Tuning an antibody against a Nitrososphaeria ATPase

The target is an ATPase from Nitrososphaeria, or possibly one domain of it: MKIFTVGSKSFVTSFQLAGIPGKISEDPQKAFAEIKTLTDDSDVGLVLVSDDITESISDELTLLRSQKSTLVFSLPATGSEKTEVDYRVMLKKILGV

The starting binder is an antibody Fv: VH: QVHLVQSGSELKKPGASVKVSCKASGYLFKLYNIKWVRQAPGQGLEWMGWIIPLLDEKAYAQGFTGRFVFSLDTSVDTAFLEISSLKTEDTGIYYCATTDLRLQQLLGEFDPGLDVWGRGTLVTVSS VL: QSVLTQPPSASGTPGQSVNISCSGSSSNIGREYVYWYQQLPGTAPKLLIYRDDKRPSGVPDRFSGSKSDTSASLAISGLRSEDEADYYCATYDESLEAWLFGGGTKLTVL

The two are predicted to dock like this:
Amino acid sequence: MKIFTVGSKSFVTSFQLAGIPGKISEDPQKAFAEIKTLTDDSDVGLVLVSDDITESISDELTLLRSQKSTLVFSLPATGSEKTEVDYRVMLKKILGV
Amino acid sequence: QVHLVQSGSELKKPGASVKVSCKASGYLFKLYNIKWVRQAPGQGLEWMGWIIPLLDEKAYAQGFTGRFVFSLDTSVDTAFLEISSLKTEDTGIYYCATTDLRLQQLLGEFDPGLDVWGRGTLVTVSS
Amino acid sequence: QSVLTQPPSASGTPGQSVNISCSGSSSNIGREYVYWYQQLPGTAPKLLIYRDDKRPSGVPDRFSGSKSDTSASLAISGLRSEDEADYYCATYDESLEAWLFGGGTKLTVL
């Protein structure tokens, strides 16, 4: 099972530093298509999506989440550059530590 | 549905070791955070610490940095708590718990306190 | 490790209301969300309240949480015999960099 990210360049790049692959997609409709494709891939267990993209497709994502077993999590978009340390702090908060 | 299944009761003598297990199911194992909680007889709950497979990280709360070891076996989706050099004061119920990411997704709310608990493993240390 | 202070016991009669307090500090309750757990006799803790005042699915609305300054309260209205349990508050403490449980409150329903 794999983890993928979808979002802005800074969002995706931050997770790529941890070896988490992603797709840079800043157009919300194209991002939704990428997310949907990822939720159909049986090797993908989690899709992390930046919230700056999810605002305009929130209804579509809600429906997708109800129809698919793959986890799709919206995360806060960050500003410009992020370091490897920043993404670990974010992941720890998501995972409940 | 997220489920945590814990191993059965243990009866040990002082000085022995015990290894209790916590098997997770419901989604990809490396996404779990496994938290451990102790409850001595008639006492309250104490956080012992956590282990996160995804980040290859673990931490122990104050008071649990010595004889207590968290470990994982990803081949069977299981976390372990090992207690060495057992003392009678180690008698208690040991729970594992995890943040339920599926529940968080359903609610659209990120919150680390939305958790699921195992039923606990009673460890009795008696001479 | 009872940095979060709860009364050791509380009681009420069926149909009445009870409040269980949790006192902390600016490094925990004053800055962080409060959680409440119910532990029925012989069972694992179960989440009742998260983010100060929210109920997970399946928790009746007669359970409610509130917070003011550095203190939190769990209110149980319409008290029932099945509510007889231990109740724990929990939160993160920024200065200790650790999660904390309150000492617990044993609720007796008479």
């Amino acid at each position: 099972m794999k983890i993928f990210t979808v979002g802005s360049k800074s969002f995706v790049t931050s997770f790529q530093l941890a070896g988490i692959p992603g797709k840079i997609s800043e157009d919300p409709q194209k991002a939704f298509a990428e997310i949907k494709t990822l939720t159909d891939d049986s090797d993908v267990g989690l899709v992390l999506v930046s919230d700056d993209i999810t605002e305009s497709i929130s209804d579509e994502l809600t429906l997708l989440r109800s129809q698919k077993s793959t986890l799709v999590f919206s995360l806060p978009a960050t500003g410009s550059e992020k370091t490897e340390v920043d993404y670990r702090v974010m992941l720890k908060k998501i995972l409940g530590v | 549905q997220v489920h945590l299944v814990q191993s059965g009761s243990e009866l040990k003598k002082p000085g022995a070791s015990v290894k209790v297990s916590c098997k997770a199911s419901g989604y990809l194992f490396k996404l779990y955070n496994i938290k451990w909680v102790r409850q001595a007889p008639g006492q309250g709950l104490e956080w012992m610490g956590w282990i996160i497979p995804l980040l290859d990280e673990k931490a122990y709360a104050q008071g649990f940095t010595g004889r207590f070891v968290f470990s994982l076996d990803t081949s069977v989706d299981t976390a372990f708590l090992e207690i060495s050099s057992l003392k009678t004061e180690d008698t208690g119920i040991y729970y594992c718990a995890t943040t339920d990411l599926r529940l968080q997704q359903l609610l659209g709310e990120f919150d680390p306190g939305l958790d699921v608990w195992g039923r606990g493993t009673l460890v009795t240390v008696s001479s | 490790q009872s940095v979060l202070t709860q009364p050791p016991s509380a009681s009420g009669t069926p149909g009445q209301s009870v409040n269980i307090s949790c006192s902390g500090s600016s490094s925990n309750i004053g800055r962080e969300y409060v959680y409440w757990y119910q532990q029925l006799p012989g069972t694992a803790p179960k989440l009742l309240i998260y983010r100060d005042d929210k109920r997970p699915s399946g928790v009746p609305d007669r359970f409610s949480g509130s917070k003011s300054d550095t203190s939190a309260s769990l209110a149980i209205s319409g008290l029932r015999s099945e509510d007889e349990a231990d109740y724990y508050c929990a939160t993160y403490d920024e200065s200790l960099e650790a999660w904390l449980f309150g000492g617990g409150t044993k609720l007796t329903v008479l």

The site combines hydrophobic strand residues (Ile3, Leu46, Leu71, Phe73) with the target's last helix and tail, where Ile94, Leu95 and Val97 follow the basic Arg88 and Lys92. The antibody meets it with its heavy-chain loops, CDR-H1, CDR-H2 and CDR-H3. Heavy- and light-chain residues carry the prefixes H: and L:, target residues have none, and numbering runs sequentially along each chain.

All structures and shifts in binding described here are computed, not measured. Each step is built on and compared with the reference, the best design so far.

What happens with H:Ile52Pro and H:Leu55Ile in CDR-H2, plus H:Pro112Thr in CDR-H3? Predicted affinity stays about level, and the reference stands. H:Pro52 keeps Val97 but loses Leu95, H:Ile55 leaves Arg88, Leu91 and Lys92 for Leu95, and H:Thr112 lets go of Gly96. New contacts, including a salt bridge from H:Asp111 to Lys93, may offset the losses.

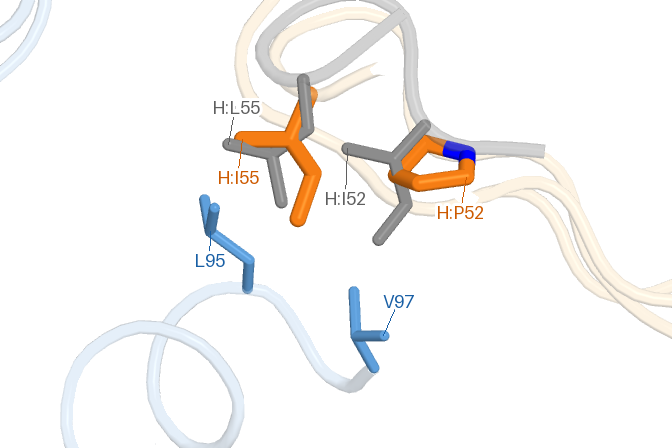
H:Leu55Ile and H:Ile52Pro near Leu95 and Val97, with the old binder laid onto the new pose, old side chains gray, new ones orange and target residues blue. In every panel, a dashed line is a polar contact in that particular model; the text follows the consensus of the predictions, so the two can differ.

How does H:Leu55Val fare alongside H:Leu101Glu in CDR-H3? Predicted affinity decreases. The variant cannot be placed reliably, so only the old contacts offer clues. H:Leu101 lies against Leu71, Phe73 and Ile94, where burying a charge is probably costly, though the shorter valine may also miss Leu91 and Lys92.

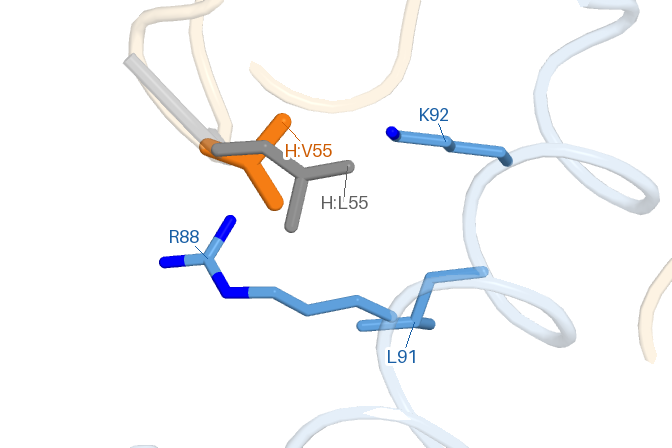
H:Leu55Val laid onto the reference pose, near Arg88, Leu91 and Lys92.

What about H:Ile52Val with H:Leu106Glu? This pair decreases predicted affinity and leaves the pose uncertain. Valine trims a side chain that touches Leu95 and Val97, while glutamate adds charge at a CDR-H3 position without lasting target contact. The contacts cannot say which matters.

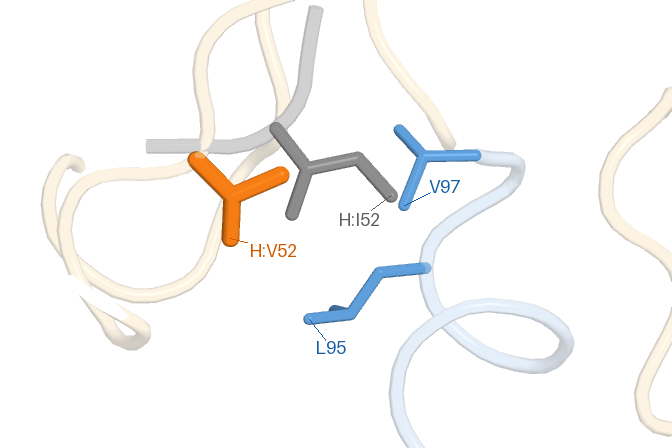
H:Ile52Val beside Leu95 and Val97.

What follows from H:Leu55Glu, H:Glu57Asp and H:Pro112Tyr? Predicted affinity decreases, again without a dependable pose. Acids might seem suited to Arg88 and Lys92, but H:Glu57 already pairs with both, and aspartate has less reach. Losing the leucine against Leu91, or crowding Gly96 with tyrosine, could also hurt.

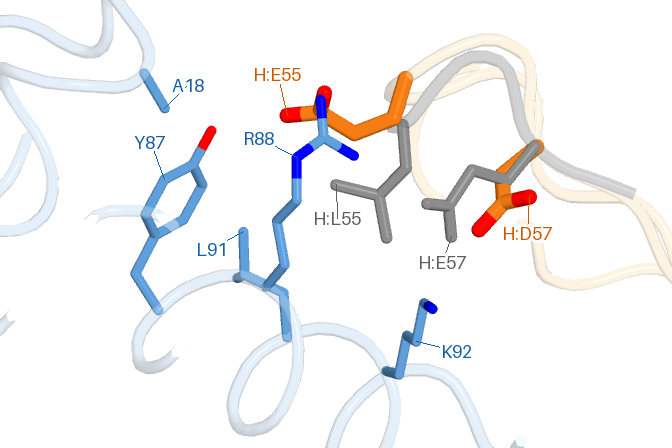
H:Leu55Glu and H:Glu57Asp laid onto the reference pose, with Ala18, Tyr87, Arg88, Leu91 and Lys92.

What does H:Leu101Met do alone? It leaves predicted affinity much the same, so leucine stays. Methionine keeps Phe73 and exchanges Leu71 and Ile94 for Leu95, suggesting that this patch accepts more than one hydrophobic shape.

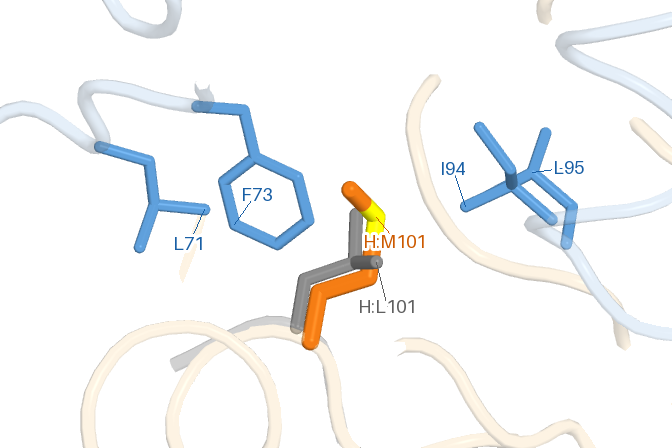
H:Leu101Met among Leu71, Phe73, Ile94 and Leu95.

How does the design respond to H:Asn33Ala in CDR-H1 with H:Ile52Val? Predicted affinity increases, and both changes enter the reference. Alanine gives up a hydrogen bond to the Leu95 backbone but still touches that residue, while valine keeps only Val97. H:Gln105 gains a hydrogen bond to the Thr70 backbone. Smaller side chains may let the target's tail settle more easily, although neither change can be credited alone.

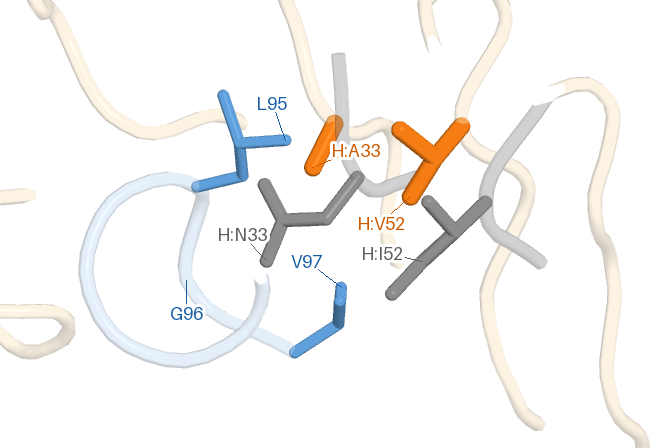
H:Asn33Ala and H:Ile52Val around Leu95, Gly96 and Val97.

And H:Leu28His, further back in CDR-H1? Predicted affinity increases, making this the new reference. The leucine has no stable contact in the preceding design, whereas histidine rests against Met1. Neighbouring H:Tyr27 gains hydrogen bonds to the backbones of Gly45 and Ser69, so part of the benefit may come from reseating the loop.

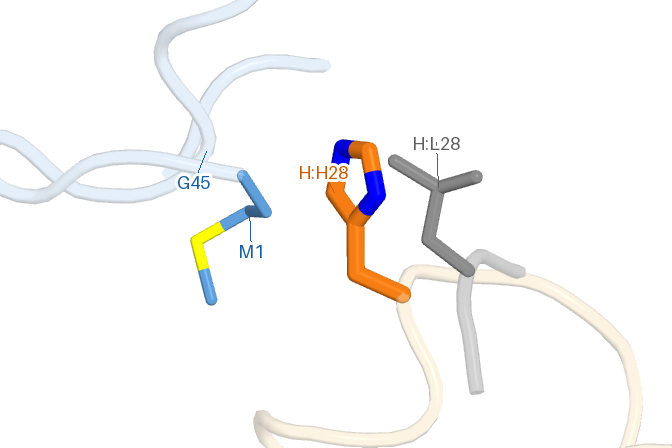
H:Leu28His near Met1 and Gly45.

What comes of pairing H:Lys35His with H:Gln104Trp? Predicted affinity decreases sharply. Histidine replaces lysine's contact with Val97 by a hydrogen bond to the Gly96 backbone, and tryptophan finds no steady partner where glutamine grazed Phe73 and Ile94. The binder shifts and H:Tyr27 loses its hold on Gly45 and Leu71, which may account for the cost.

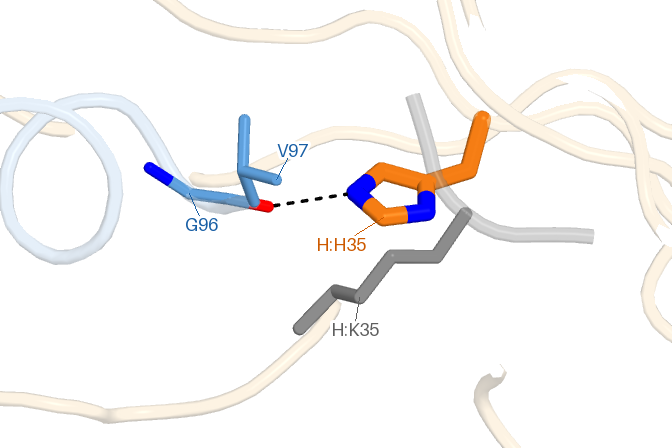
H:Lys35His beside Gly96 and Val97.

Where do H:Leu54Ile, H:Phe110Tyr and H:Pro112Phe lead? They decrease predicted affinity. H:Ile54 adds Met1 and Lys2 to its Ile3 contact, and H:Tyr110 spreads beyond Phe73 to Leu75, Lys93 and Ile94 while bonding to the Ser74 backbone. However, H:Phe112 loses Gly96 and H:Tyr27 loses its hydrogen bonds to the target backbone. These losses may outweigh the local gains.

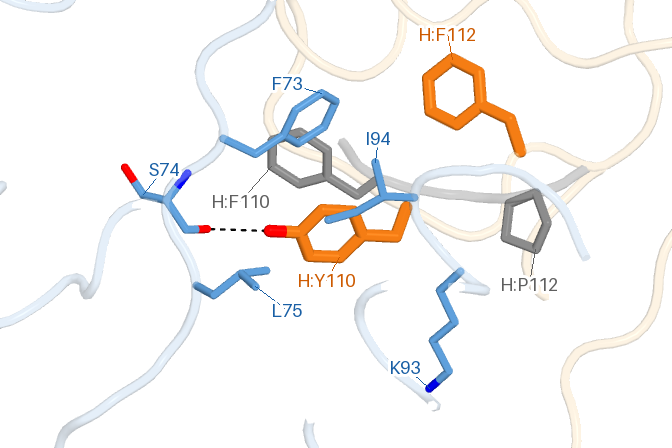
H:Phe110Tyr and H:Pro112Phe with Phe73, Ser74, Leu75, Lys93 and Ile94, the old binder laid onto the new pose.

What is the effect of H:Lys30Glu, H:Asp100Asn and L:Pro56Leu? Predicted affinity is essentially unchanged, and so the reference remains. Position H:30 touches Met1 with either charge, and the other positions, in CDR-H3 and CDR-L2, have no regular target contact before or after.

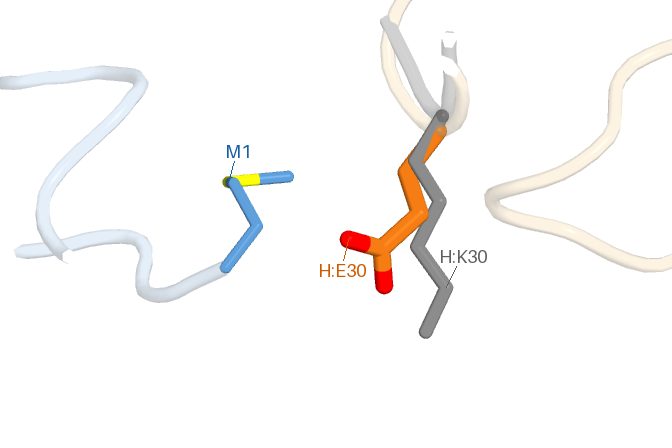
H:Lys30Glu next to Met1.

How about H:Leu31Asn, H:Val52Ala and L:Tyr92Phe? There is a large decrease in predicted affinity. Asparagine keeps Gly45 but loses Met1 and Leu46, alanine gives up Val97 and only brushes Leu95, and L:Phe92 just skims Val97. Thinning the hydrophobic contact in both CDR-H1 and CDR-H2 is a likely cause.

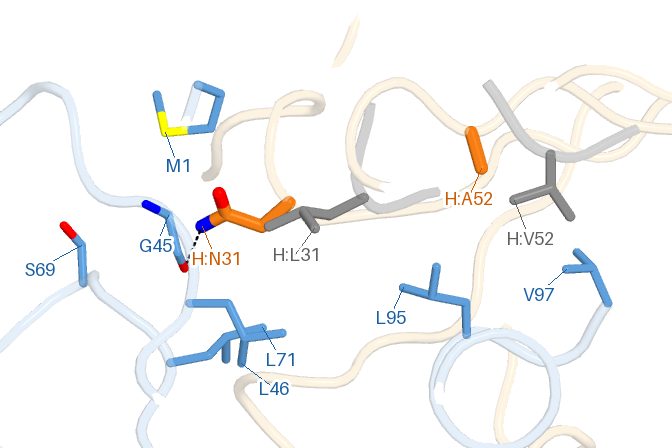
H:Leu31Asn and H:Val52Ala with target residues including Met1, Gly45, Leu46, Leu95 and Val97.

What if H:Tyr27Gln, H:Trp50Phe and H:Gln104His come together? Predicted affinity decreases. Tyrosine bonds to the backbones of Gly45, Ser69 and Leu71, whereas glutamine bonds only to Ser69. The smaller ring at H:50 keeps Val97 but loses Lys92, and H:His104 makes no lasting contact. Either large aromatic could be what is missed.

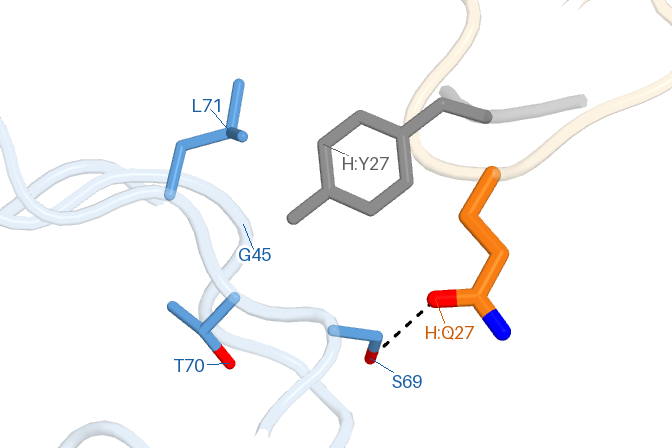
H:Tyr27Gln near Gly45, Ser69, Thr70 and Leu71.

How does H:Asp100Asn behave by itself? It decreases predicted affinity. Neither side chain holds the target, yet H:Leu55 loses Arg88 and H:Tyr27 no longer leans on Ser69. The effect seems indirect, perhaps through the shape or charge of CDR-H3.

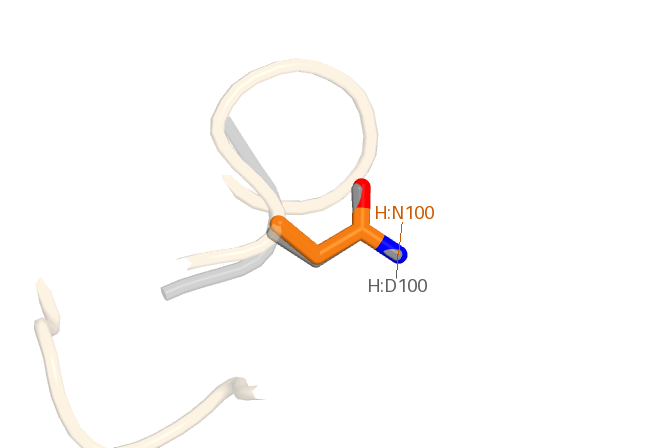
H:Asp100Asn, with no target residue near enough to draw.

What results from H:Lys30Glu, H:Tyr32Ile and L:Pro56Leu? Predicted affinity increases, and all three join the reference. H:Glu30 still touches Met1, while the other positions remain without steady contact. Nearby, H:His28 gains Gly45 and a hydrogen bond to the Ser42 backbone, and H:Leu31 reaches Leu95, though H:Tyr27 loses Ser69 and H:Leu101 loses Phe73. H:Ile32 may reseat CDR-H1, or H:Asp100Asn may have masked a benefit of the other two changes earlier.

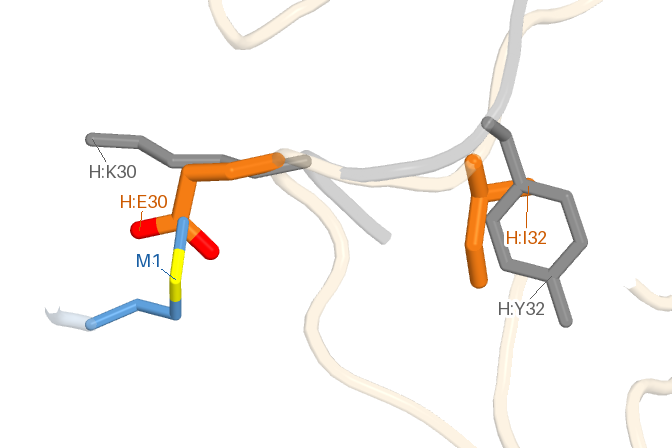
H:Lys30Glu and H:Tyr32Ile, shown with Met1.

What do H:Pro53Ala and H:Lys58Thr bring to CDR-H2? Predicted affinity holds about steady, and neither is kept. Neither position engages the target before or after. H:Val52 slips from Val97 and H:Glu57 stops lying against Lys92, with no evident net cost.

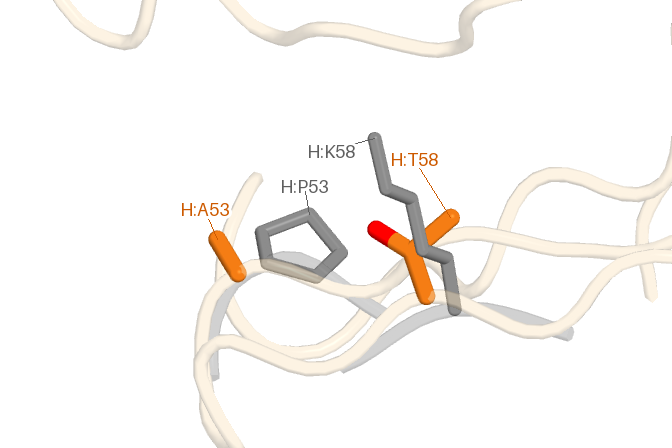
H:Pro53Ala and H:Lys58Thr, with no target residue within drawing range.

How does H:Ala33Phe turn out? Predicted affinity decreases. The ring presses on Leu95, where alanine only grazes Leu95 and Val97, but H:Leu31 loses its own Leu95 contact. The added bulk may crowd the space around the tail.

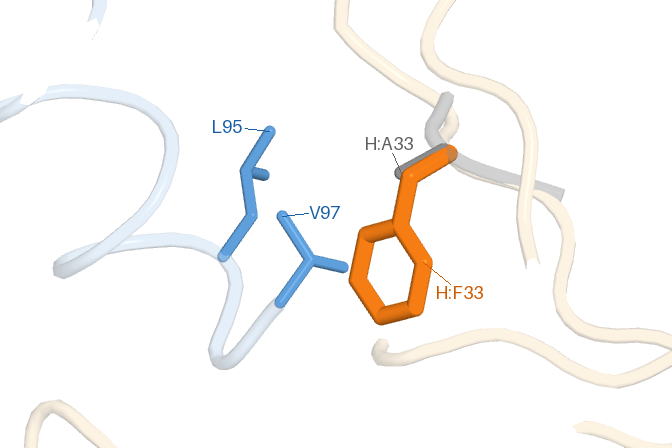
H:Ala33Phe beside Leu95 and Val97.

The best design overall carries H:Leu28His, H:Lys30Glu, H:Tyr32Ile, H:Asn33Ala, H:Ile52Val and L:Pro56Leu. Its predicted affinity increases greatly over the start, and its interface is modelled with moderate confidence.

Its sequence is: VH: QVHLVQSGSELKKPGASVKVSCKASGYHFELIAIKWVRQAPGQGLEWMGWIVPLLDEKAYAQGFTGRFVFSLDTSVDTAFLEISSLKTEDTGIYYCATTDLRLQQLLGEFDPGLDVWGRGTLVTVSS VL: QSVLTQPPSASGTPGQSVNISCSGSSSNIGREYVYWYQQLPGTAPKLLIYRDDKRLSGVPDRFSGSKSDTSASLAISGLRSEDEADYYCATYDESLEAWLFGGGTKLTVL

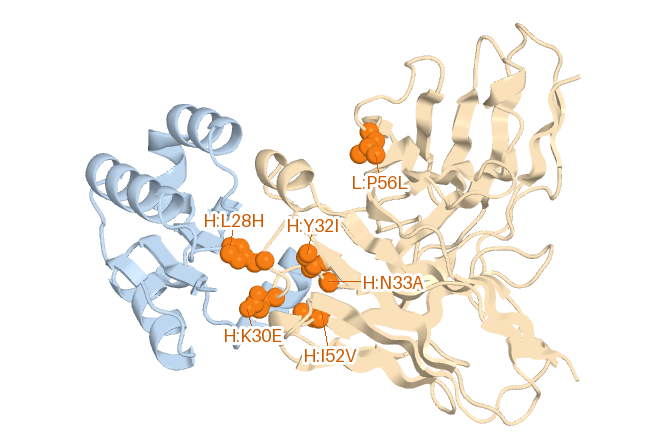
The whole final complex, with the target pale blue, the binder pale orange and side chains that differ from the start as orange spheres.

Against this target, the predictions favor a CDR-H1 with tyrosine at H:27 bonding to the Gly45 and Leu71 backbones, histidine at H:28 against Met1, and hydrophobic leucine at H:31 over Leu46. Around the tail they favor small alanine at H:33 together with valine at H:52, while retaining H:Lys35, H:Trp50 and H:Pro112. H:Leu55 and the acidic H:Glu57 meet the helix at Arg88 and Lys92. In CDR-H3, hydrophobic side chains at H:101 and H:110 cover the patch around Leu71 and Phe73, and H:Arg102 and H:Gln105 bond to the target backbone.

Single changes argue against a bulky ring at H:33 and against replacing H:Asp100 with asparagine, even though it has no steady target contact. Less certainly, because the changes come in groups, the predictions disfavor acids at H:55 or H:101, a polar residue at H:31, shrinking H:52 to alanine, and large aromatics at H:104 or H:112. Above all, they favor designs that keep CDR-H1 seated and the hydrophobic tail covered without crowding it.